# Nanobody variants against a bacterial DUF1064 protein

The target is a bacterial DUF1064 domain-containing protein, possibly one domain of a longer chain, and the binder is a 122-residue nanobody.

Target sequence: MSKYFNVKTELHGVTFASQKEAGRYQELLWMQRAGFVRNIELQPRYDLVVNGKKCGFYKADFRYEDAKTGNAVVEDVKNENTRTAVFALKKKLVKALYDIDIVEVY

Starting nanobody: QVQLVESGGGSAQPGGSLRLSCAVSGSDFSIITLGWFRQAPGKQRELVARIEVDDGEINYADSVKGRFTISRDNGWNTVYLQSNSLKPEDSAVYYCNVIAIILPELRVKEYWGQGTQVTVSS

Predicted complex (target, then binder):
Amino acid sequence: MSKYFNVKTELHGVTFASQKEAGRYQELLWMQRAGFVRNIELQPRYDLVVNGKKCGFYKADFRYEDAKTGNAVVEDVKNENTRTAVFALKKKLVKALYDIDIVEVY
Amino acid sequence: QVQLVESGGGSAQPGGSLRLSCAVSGSDFSIITLGWFRQAPGKQRELVARIEVDDGEINYADSVKGRFTISRDNGWNTVYLQSNSLKPEDSAVYYCNVIAIILPELRVKEYWGQGTQVTVSS
Repeated sequence: MSKYFNVKTELHGVTFASQKEAGRYQELLWMQRAGFVRNIELQPRYDLVVNGKKCGFYKADFRYEDAKTGNAVVEDVKNENTRTAVFALKKKLVKALYDIDIVEVY
Repeated sequence: QVQLVESGGGSAQPGGSLRLSCAVSGSDFSIITLGWFRQAPGKQRELVARIEVDDGEINYADSVKGRFTISRDNGWNTVYLQSNSLKPEDSAVYYCNVIAIILPELRVKEYWGQGTQVTVSS
């Protein structure tokens, strides 16, 4: 298993905040080539709007479609230092507002 | 899970040949690459030869080009390394290596065999 830790890297003309994020993108590209995922989207944004008032936003690392199920998968690449209380709250809000279970990729 | 079992190692004289085999087994995976690495005592593990499944592209280390040939069966259940014109510097433990997509989790993992010793007399 290859690990990349908080070192910026460029992959296929895209710059990532860490080698770990870039590594996951390469994995997703392999899976897309093989037909297991499609419509890979970088940095998808979810506004956190409650009763018409914007309370913040959440930005994941990736969104893609599982080609077998047709379901969207939203991923965030994590390590121990990035799994914060604010992240945990925003993950719960995204579930409540969008019915999306953010997948944490360590 | 993917399991890898190497065979075919042993001793050879300089100029001789050995044929290494790696049996790939398991379930719920799709192979991205498969190949061979080697590690001599006191040295870092190095690529010998690798095949990419999607387009069949093969890469060899410069030190083995023209002498070693990587191949596989039609089902990708076995990968082979035909090692010709062996030299003492080819002596190493040879490892089968697979990079695979693990299903249904959509994760990529790298797998290694236990290794098979190749010894070329000096």

The site is a target helix carrying Arg24, Glu27, Trp30, Met31 and Arg33, followed by a loop with Phe36 and Val37. The nanobody meets it mainly through CDR3, with help from CDR1 and CDR2. Numbering is sequential along each chain and follows no antibody scheme.

All structures and binding changes here are computed predictions, with no measurement to confirm them. Each replacement is in the nanobody, and each variant is compared with the parent sequence, the best design up to that point.

## L34M + I99E + K109Y

Ile99 in CDR3 grazes target Trp30, while Leu34 and Lys109 make no steady contact. Computed binding drops sharply, and the model finds no reliable pose. A carboxylate may be a poor neighbour for the indole ring, though any of the replacements could be responsible.

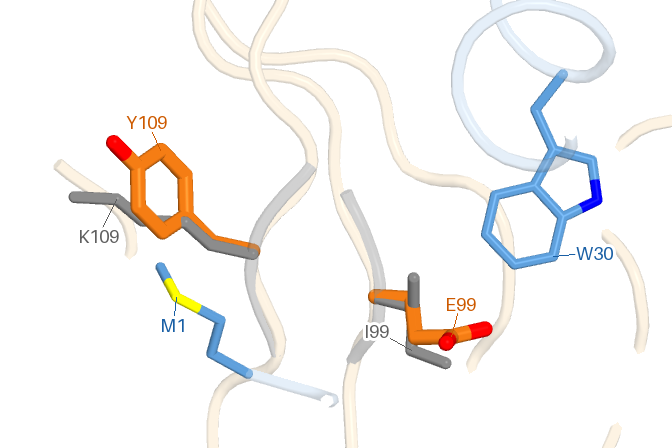
I99E and K109Y near target Met1 and Trp30, laid onto the earlier design's pose, with old side chains gray, new ones orange and target residues blue. These views use one predicted model apiece and draw its polar contacts as dashes; a bond that most other predictions lack is treated as absent in the text.

## I99M + I101V + E105R

In CDR3, Ile99 brushes target Trp30, Ile101 rests against target Met31 and Phe36, and Glu105 has no steady partner. This variant is far less likely to bind, by the model, and its placement is uncertain. Valine is one carbon shorter than isoleucine and may underfill the hydrophobic patch.

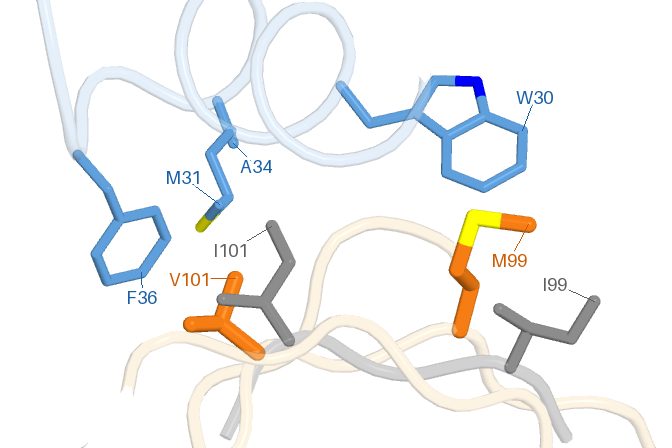
I101V and I99M with target Trp30, Met31, Ala34 and Phe36.

## L103S + L106I + V108I

Leu103 lies against target Phe36, and Val108 against target Glu27 and Trp30. Leu106 covers target Met31 and Val37 and hydrogen-bonds through its backbone to target Arg24. Computed binding falls steeply, with no dependable pose. Serine gives up nonpolar surface and both isoleucines alter side-chain shape, so three contacts may suffer together.

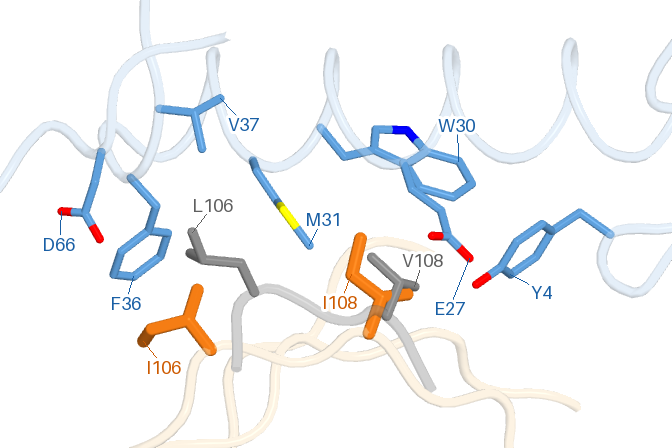
V108I and L106I with target Glu27, Trp30, Met31, Phe36 and Val37.

## L106I + R107Y

Leu106 contacts target Arg24, Met31 and Val37, while Arg107 sits close to the like charge of that arginine. Computed binding goes down, and the pose is uncertain. Any relief from removing the repulsion is apparently outweighed, perhaps because isoleucine branches nearer the backbone than leucine does.

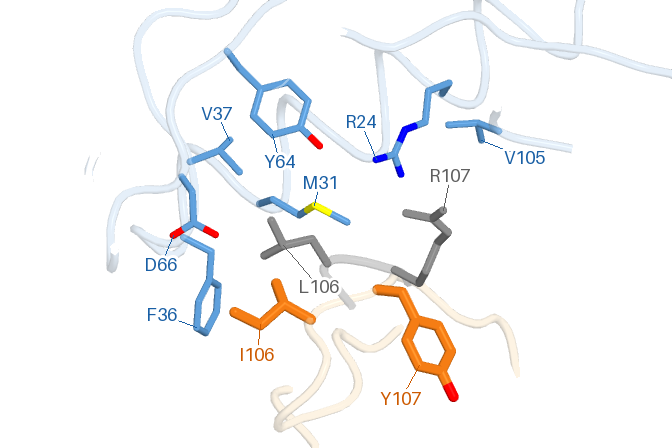
L106I and R107Y with target Arg24, Met31, Val37 and Asp66.

## L34M + I101L + V108I

Leu34 in CDR1 has no steady contact, whereas Ile101 meets target Met31 and Phe36, and Val108 meets target Glu27 and Trp30. The model rates binding much less likely and cannot place the nanobody reliably. All three replacements stay hydrophobic, which suggests that shape matters too.

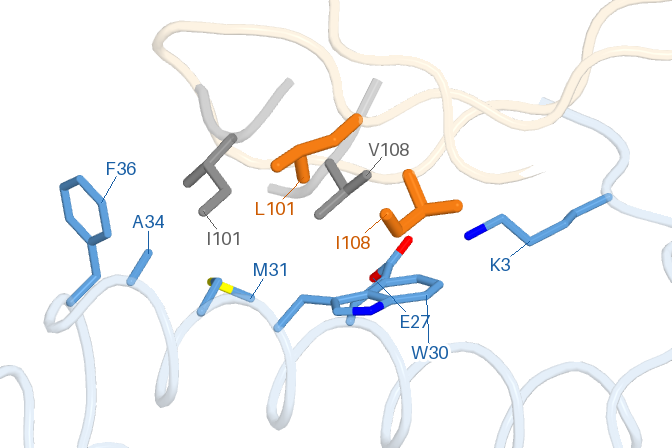
V108I and I101L with target Glu27, Trp30, Met31 and Phe36.

## V53S + I101V + E105I

Of Val53 in CDR2 and Ile101 and Glu105 in CDR3, only Ile101 holds a contact, with target Met31 and Phe36. A large drop in computed binding follows, and no clear pose emerges. The shortened side chain at 101 is again a plausible cause.

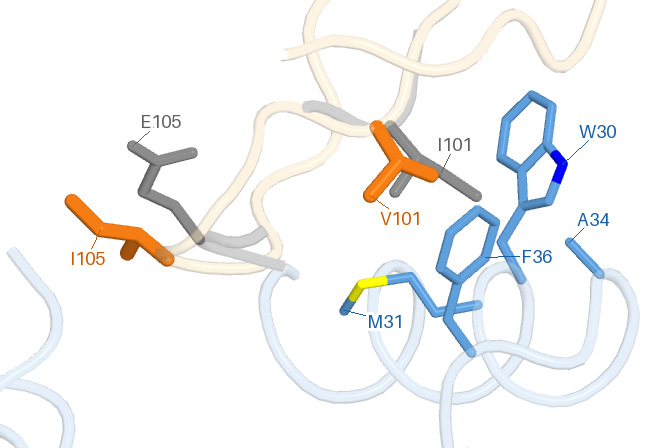
I101V and E105I with target Trp30, Met31, Ala34 and Phe36.

## V53S + I99K

Val53 makes no steady contact, and Ile99 only skims target Trp30. Computed binding goes up, and this variant becomes the parent sequence. Lys99 now packs against the tryptophan, while Ser53 remains without a partner. Lysine can lay its long aliphatic stem along an indole, and its charge can favor the ring face. That may explain the gain, although Ser53 could contribute indirectly.

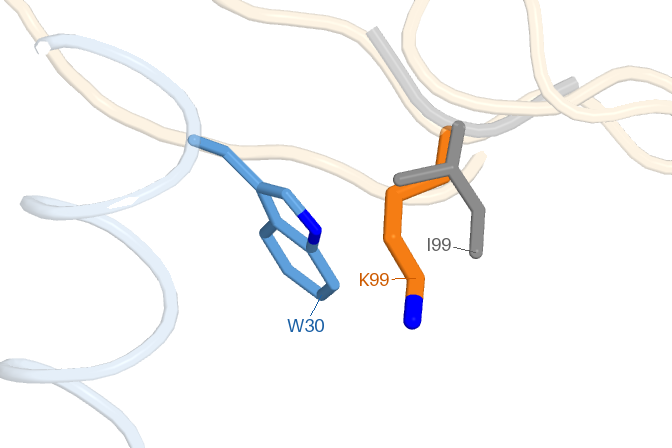
I99K with target Trp30.

## S53V + I102R + P104G

Ser53, Ile102 and Pro104 all lack steady target contacts. By the model, the variant is much less likely to bind and has no settled pose. Contacts do not explain this, though trading rigid proline for flexible glycine could loosen CDR3.

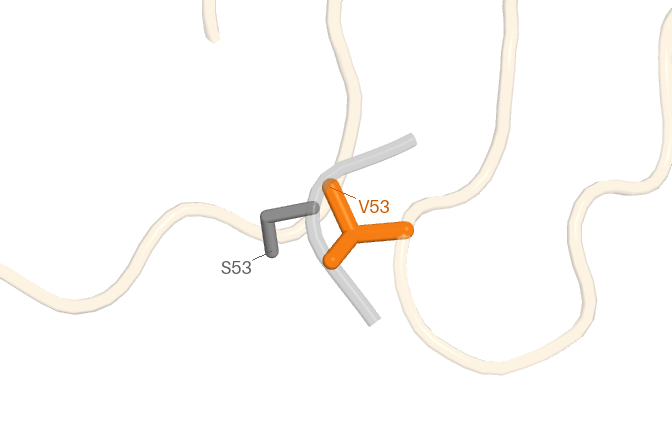
S53V, with no target residue close enough to draw.

## D55E + L106I

Asp55 in CDR2 lightly touches target Arg33, and Leu106 engages target Arg24, Met31 and Val37. Computed binding goes down sharply, leaving the placement in doubt. D55E keeps its charge at a marginal contact, so L106I, shared with two earlier losses, is the stronger suspect.

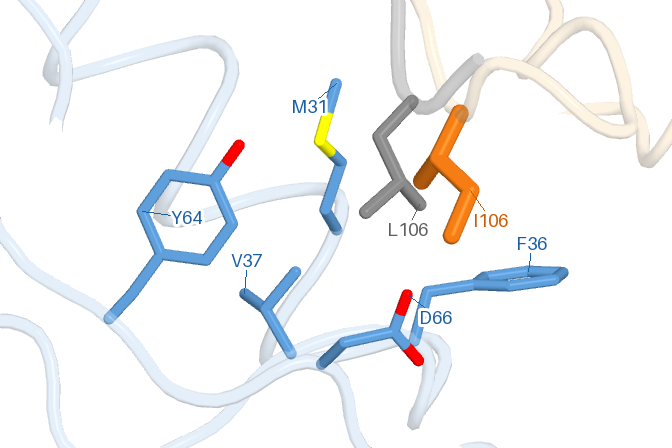
L106I with target Met31, Phe36, Val37, Tyr64 and Asp66.

## A100L + I102R + K109Y

Ala100, Ile102 and Lys109 lie in CDR3 without steadily touching the target. The variant is far less likely to bind, by the model, which offers no trustworthy pose. No lost contact accounts for this, but bulkier side chains might distort the loop.

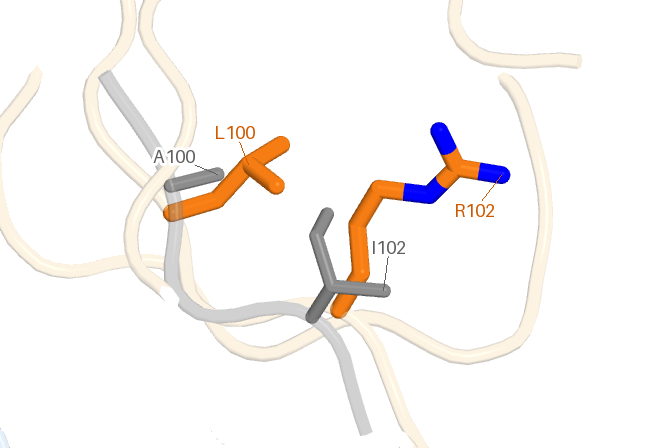
A100L and I102R, with no target residue near enough to show.

## I32V + K99F + L103M

Ile32 in CDR1 and Lys99 both lean on target Trp30, and Leu103 on target Phe36. Computed binding falls a long way, and the pose becomes unreliable. Valine shortens one tryptophan contact, while phenylalanine puts a rigid ring in place of a flexible cation at the other. Either, or the methionine, could spoil the fit.

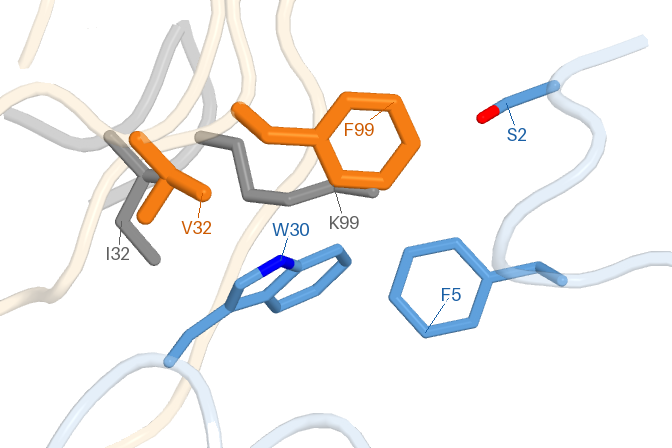
K99F and I32V with target Ser2, Phe5 and Trp30.

## E57S + K99M + I101V

Glu57 in CDR2 has no steady partner, Lys99 contacts target Trp30, and Ile101 contacts target Met31 and Phe36. The model makes binding far less likely, with no clear placement. Methionine keeps a long chain but loses the charge, an effect that cannot be separated from the recurring I101V.

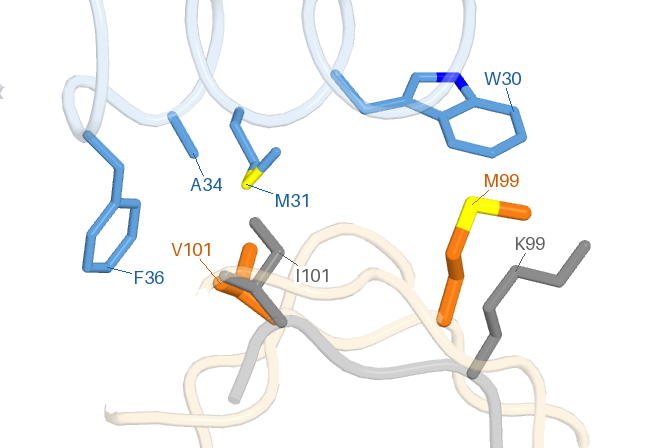
I101V and K99M with target Trp30, Met31, Ala34 and Phe36.

## L106R + V108I

Leu106 sits on target Met31 and Val37 with its backbone bonded to target Arg24, and Val108 adjoins target Glu27 and Trp30. Computed binding drops heavily, and no pose is dependable. Arginine brings charge to a nonpolar contact, and the larger isoleucine may crowd the helix.

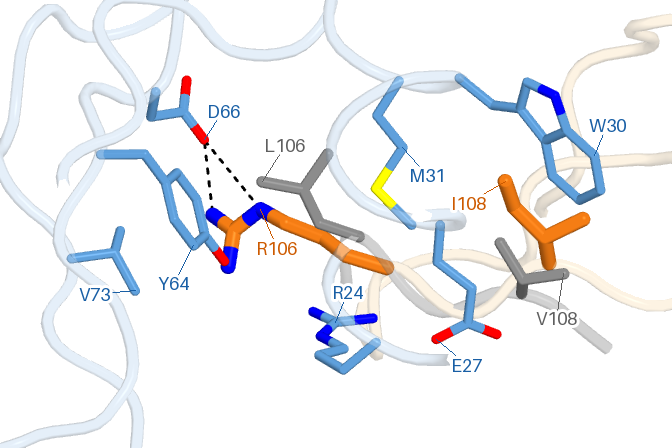
L106R and V108I with target Arg24, Glu27, Trp30, Met31 and Asp66.

## S30D + I101L + L106I

Ser30 in CDR1 touches target Phe36, as does Ile101, which shares target Met31 with Leu106. The result is a large fall in computed binding and an unresolved pose. Aspartate puts charge beside a phenyl ring, and exchanging the two isomers may disturb packing around the methionine.

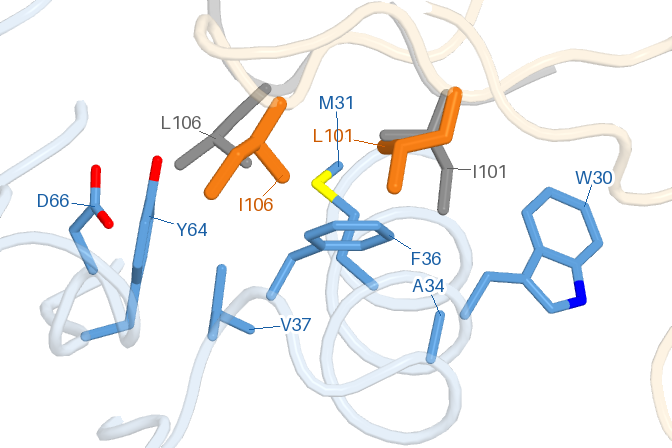
L106I and I101L laid onto the earlier design's pose, with target Met31, Phe36 and Val37.

## I32M + I101R

Ile32 rests on target Trp30, and Ile101 on target Met31 and Phe36. This variant is much less likely to bind, by the model, and its position is uncertain. Burying arginine against that hydrophobic pair would probably be costly, though Met32 may share the blame.

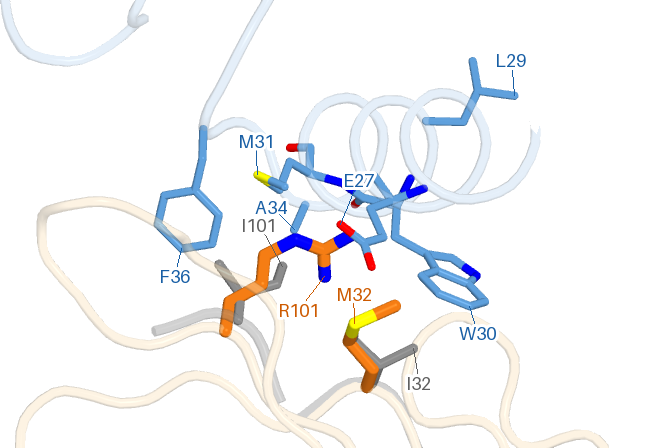
I101R and I32M laid onto the earlier design's pose, with target Trp30, Met31 and Phe36.

## E105T + K109Y + E110D

Glu105, Lys109 and Glu110 are charged CDR3 residues with no steady target partners. Computed binding declines steeply, without a credible pose. The contacts offer no explanation, although K109Y has now appeared in three large losses.

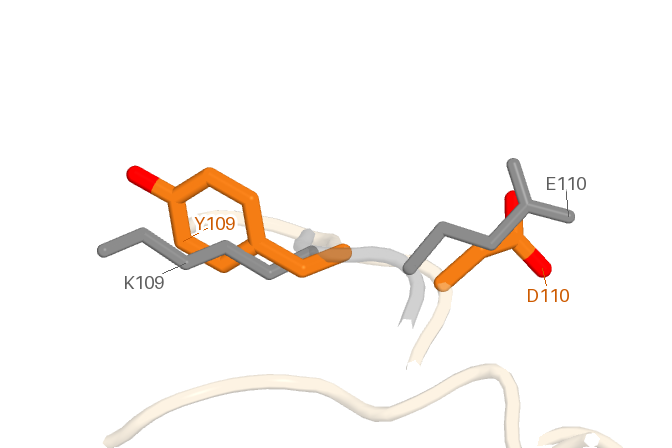
K109Y and E110D, with no target residue within drawing range.

## T33G + D54Q + E105R

Asp54 in CDR2 packs against target Arg33 and forms a salt bridge with it, while the nanobody's Thr33 and Glu105 make no steady contact. By the model, the variant is more likely to bind, and it becomes the parent sequence.

The salt bridge is gone, but Gln54 packs against target Trp30 and Arg33, hydrogen-bonds to the Trp30 backbone, and makes a backbone hydrogen bond with Arg33. The longer, neutral amide seems to fit the helix more closely. Gly33 and Arg105 have no steady contacts, yet may help through loop shape or overall charge.

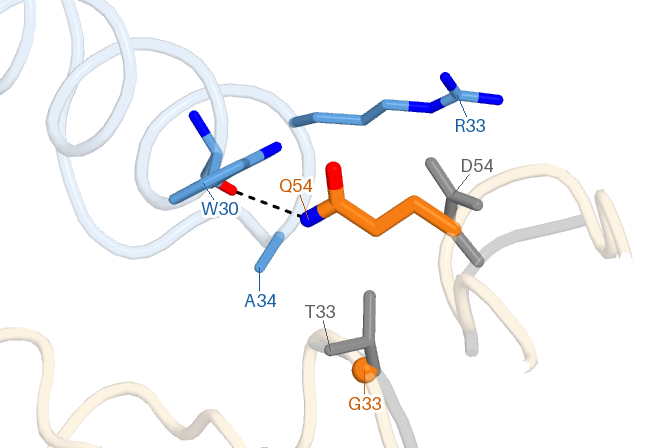
D54Q and T33G with target Trp30, Arg33 and Ala34.

## I32L + L103V + P104S

Ile32 contacts target Trp30, Leu103 contacts target Phe36, and Pro104 has no steady partner. Computed binding rises, making this the new parent sequence.

Leu32 and Val103 keep those aromatic partners, and Ser104 stays free. The new contacts appear elsewhere, on target strands: Leu106 packs against Asp66, and Arg107 forms a salt bridge with Glu75. A smaller side chain at 103 and the loss of proline may let CDR3 settle differently, but no replacement can be credited alone.

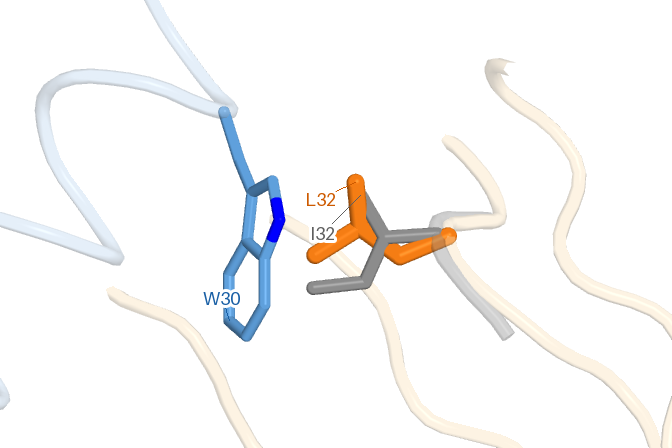
I32L with target Trp30.

## G33S + Q54D + I101L

Gly33 has no steady contact, Gln54 bonds to and packs against target Trp30 and Arg33, and Ile101 meets target Met31 and Phe36. Computed binding goes down sharply, with no reliable pose. Aspartate served at 54 in earlier parents, so losing glutamine may be only part of the cause, with Leu101 or Ser33 adding to it.

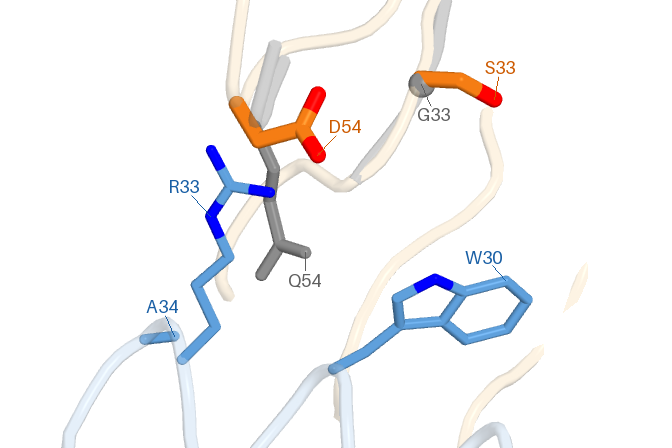
Q54D and G33S laid onto the earlier design's pose, with target Trp30, Arg33 and Ala34.

## The final sequence and what this target favors

The best design carries I32L + T33G + V53S + D54Q + I99K + L103V + P104S + E105R. By the model, it is far more likely to bind than the starting nanobody, and its interface is predicted with confidence.

Final nanobody: QVQLVESGGGSAQPGGSLRLSCAVSGSDFSILGLGWFRQAPGKQRELVARIESQDGEINYADSVKGRFTISRDNGWNTVYLQSNSLKPEDSAVYYCNVKAIIVSRLRVKEYWGQGTQVTVSS

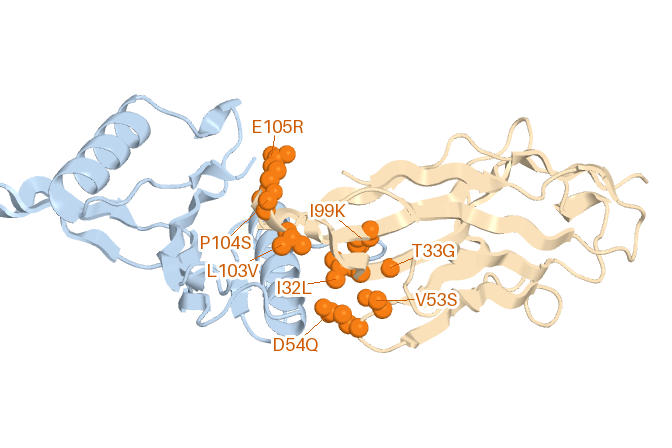
The final complex, with the target pale blue, the binder pale orange and side chains that differ from the start as orange spheres.

The predictions favor surrounding target Trp30 with aliphatic surface from Leu32, Val108 and the stem of Lys99, joined by Gln54, whose neutral amide can hydrogen-bond to the helix. The target's hydrophobic patch of Met31, Phe36 and Val37 is best served by Ile101 and Leu106, with small Ser30 and compact Val103 against the phenylalanine. Leu106 also supplies a backbone hydrogen bond to target Arg24. A positive side chain at 107 can pair with target Glu75 despite that nearby arginine.

The predictions disfavor charge on the hydrophobic patch, and even conservative changes to Ile101, Leu106 or Val108: every variant altering one of them loses computed binding. Residues without contacts also deserve care, as the losses with I102R and K109Y suggest. Because every variant combines replacements, these preferences are inferences about individual positions.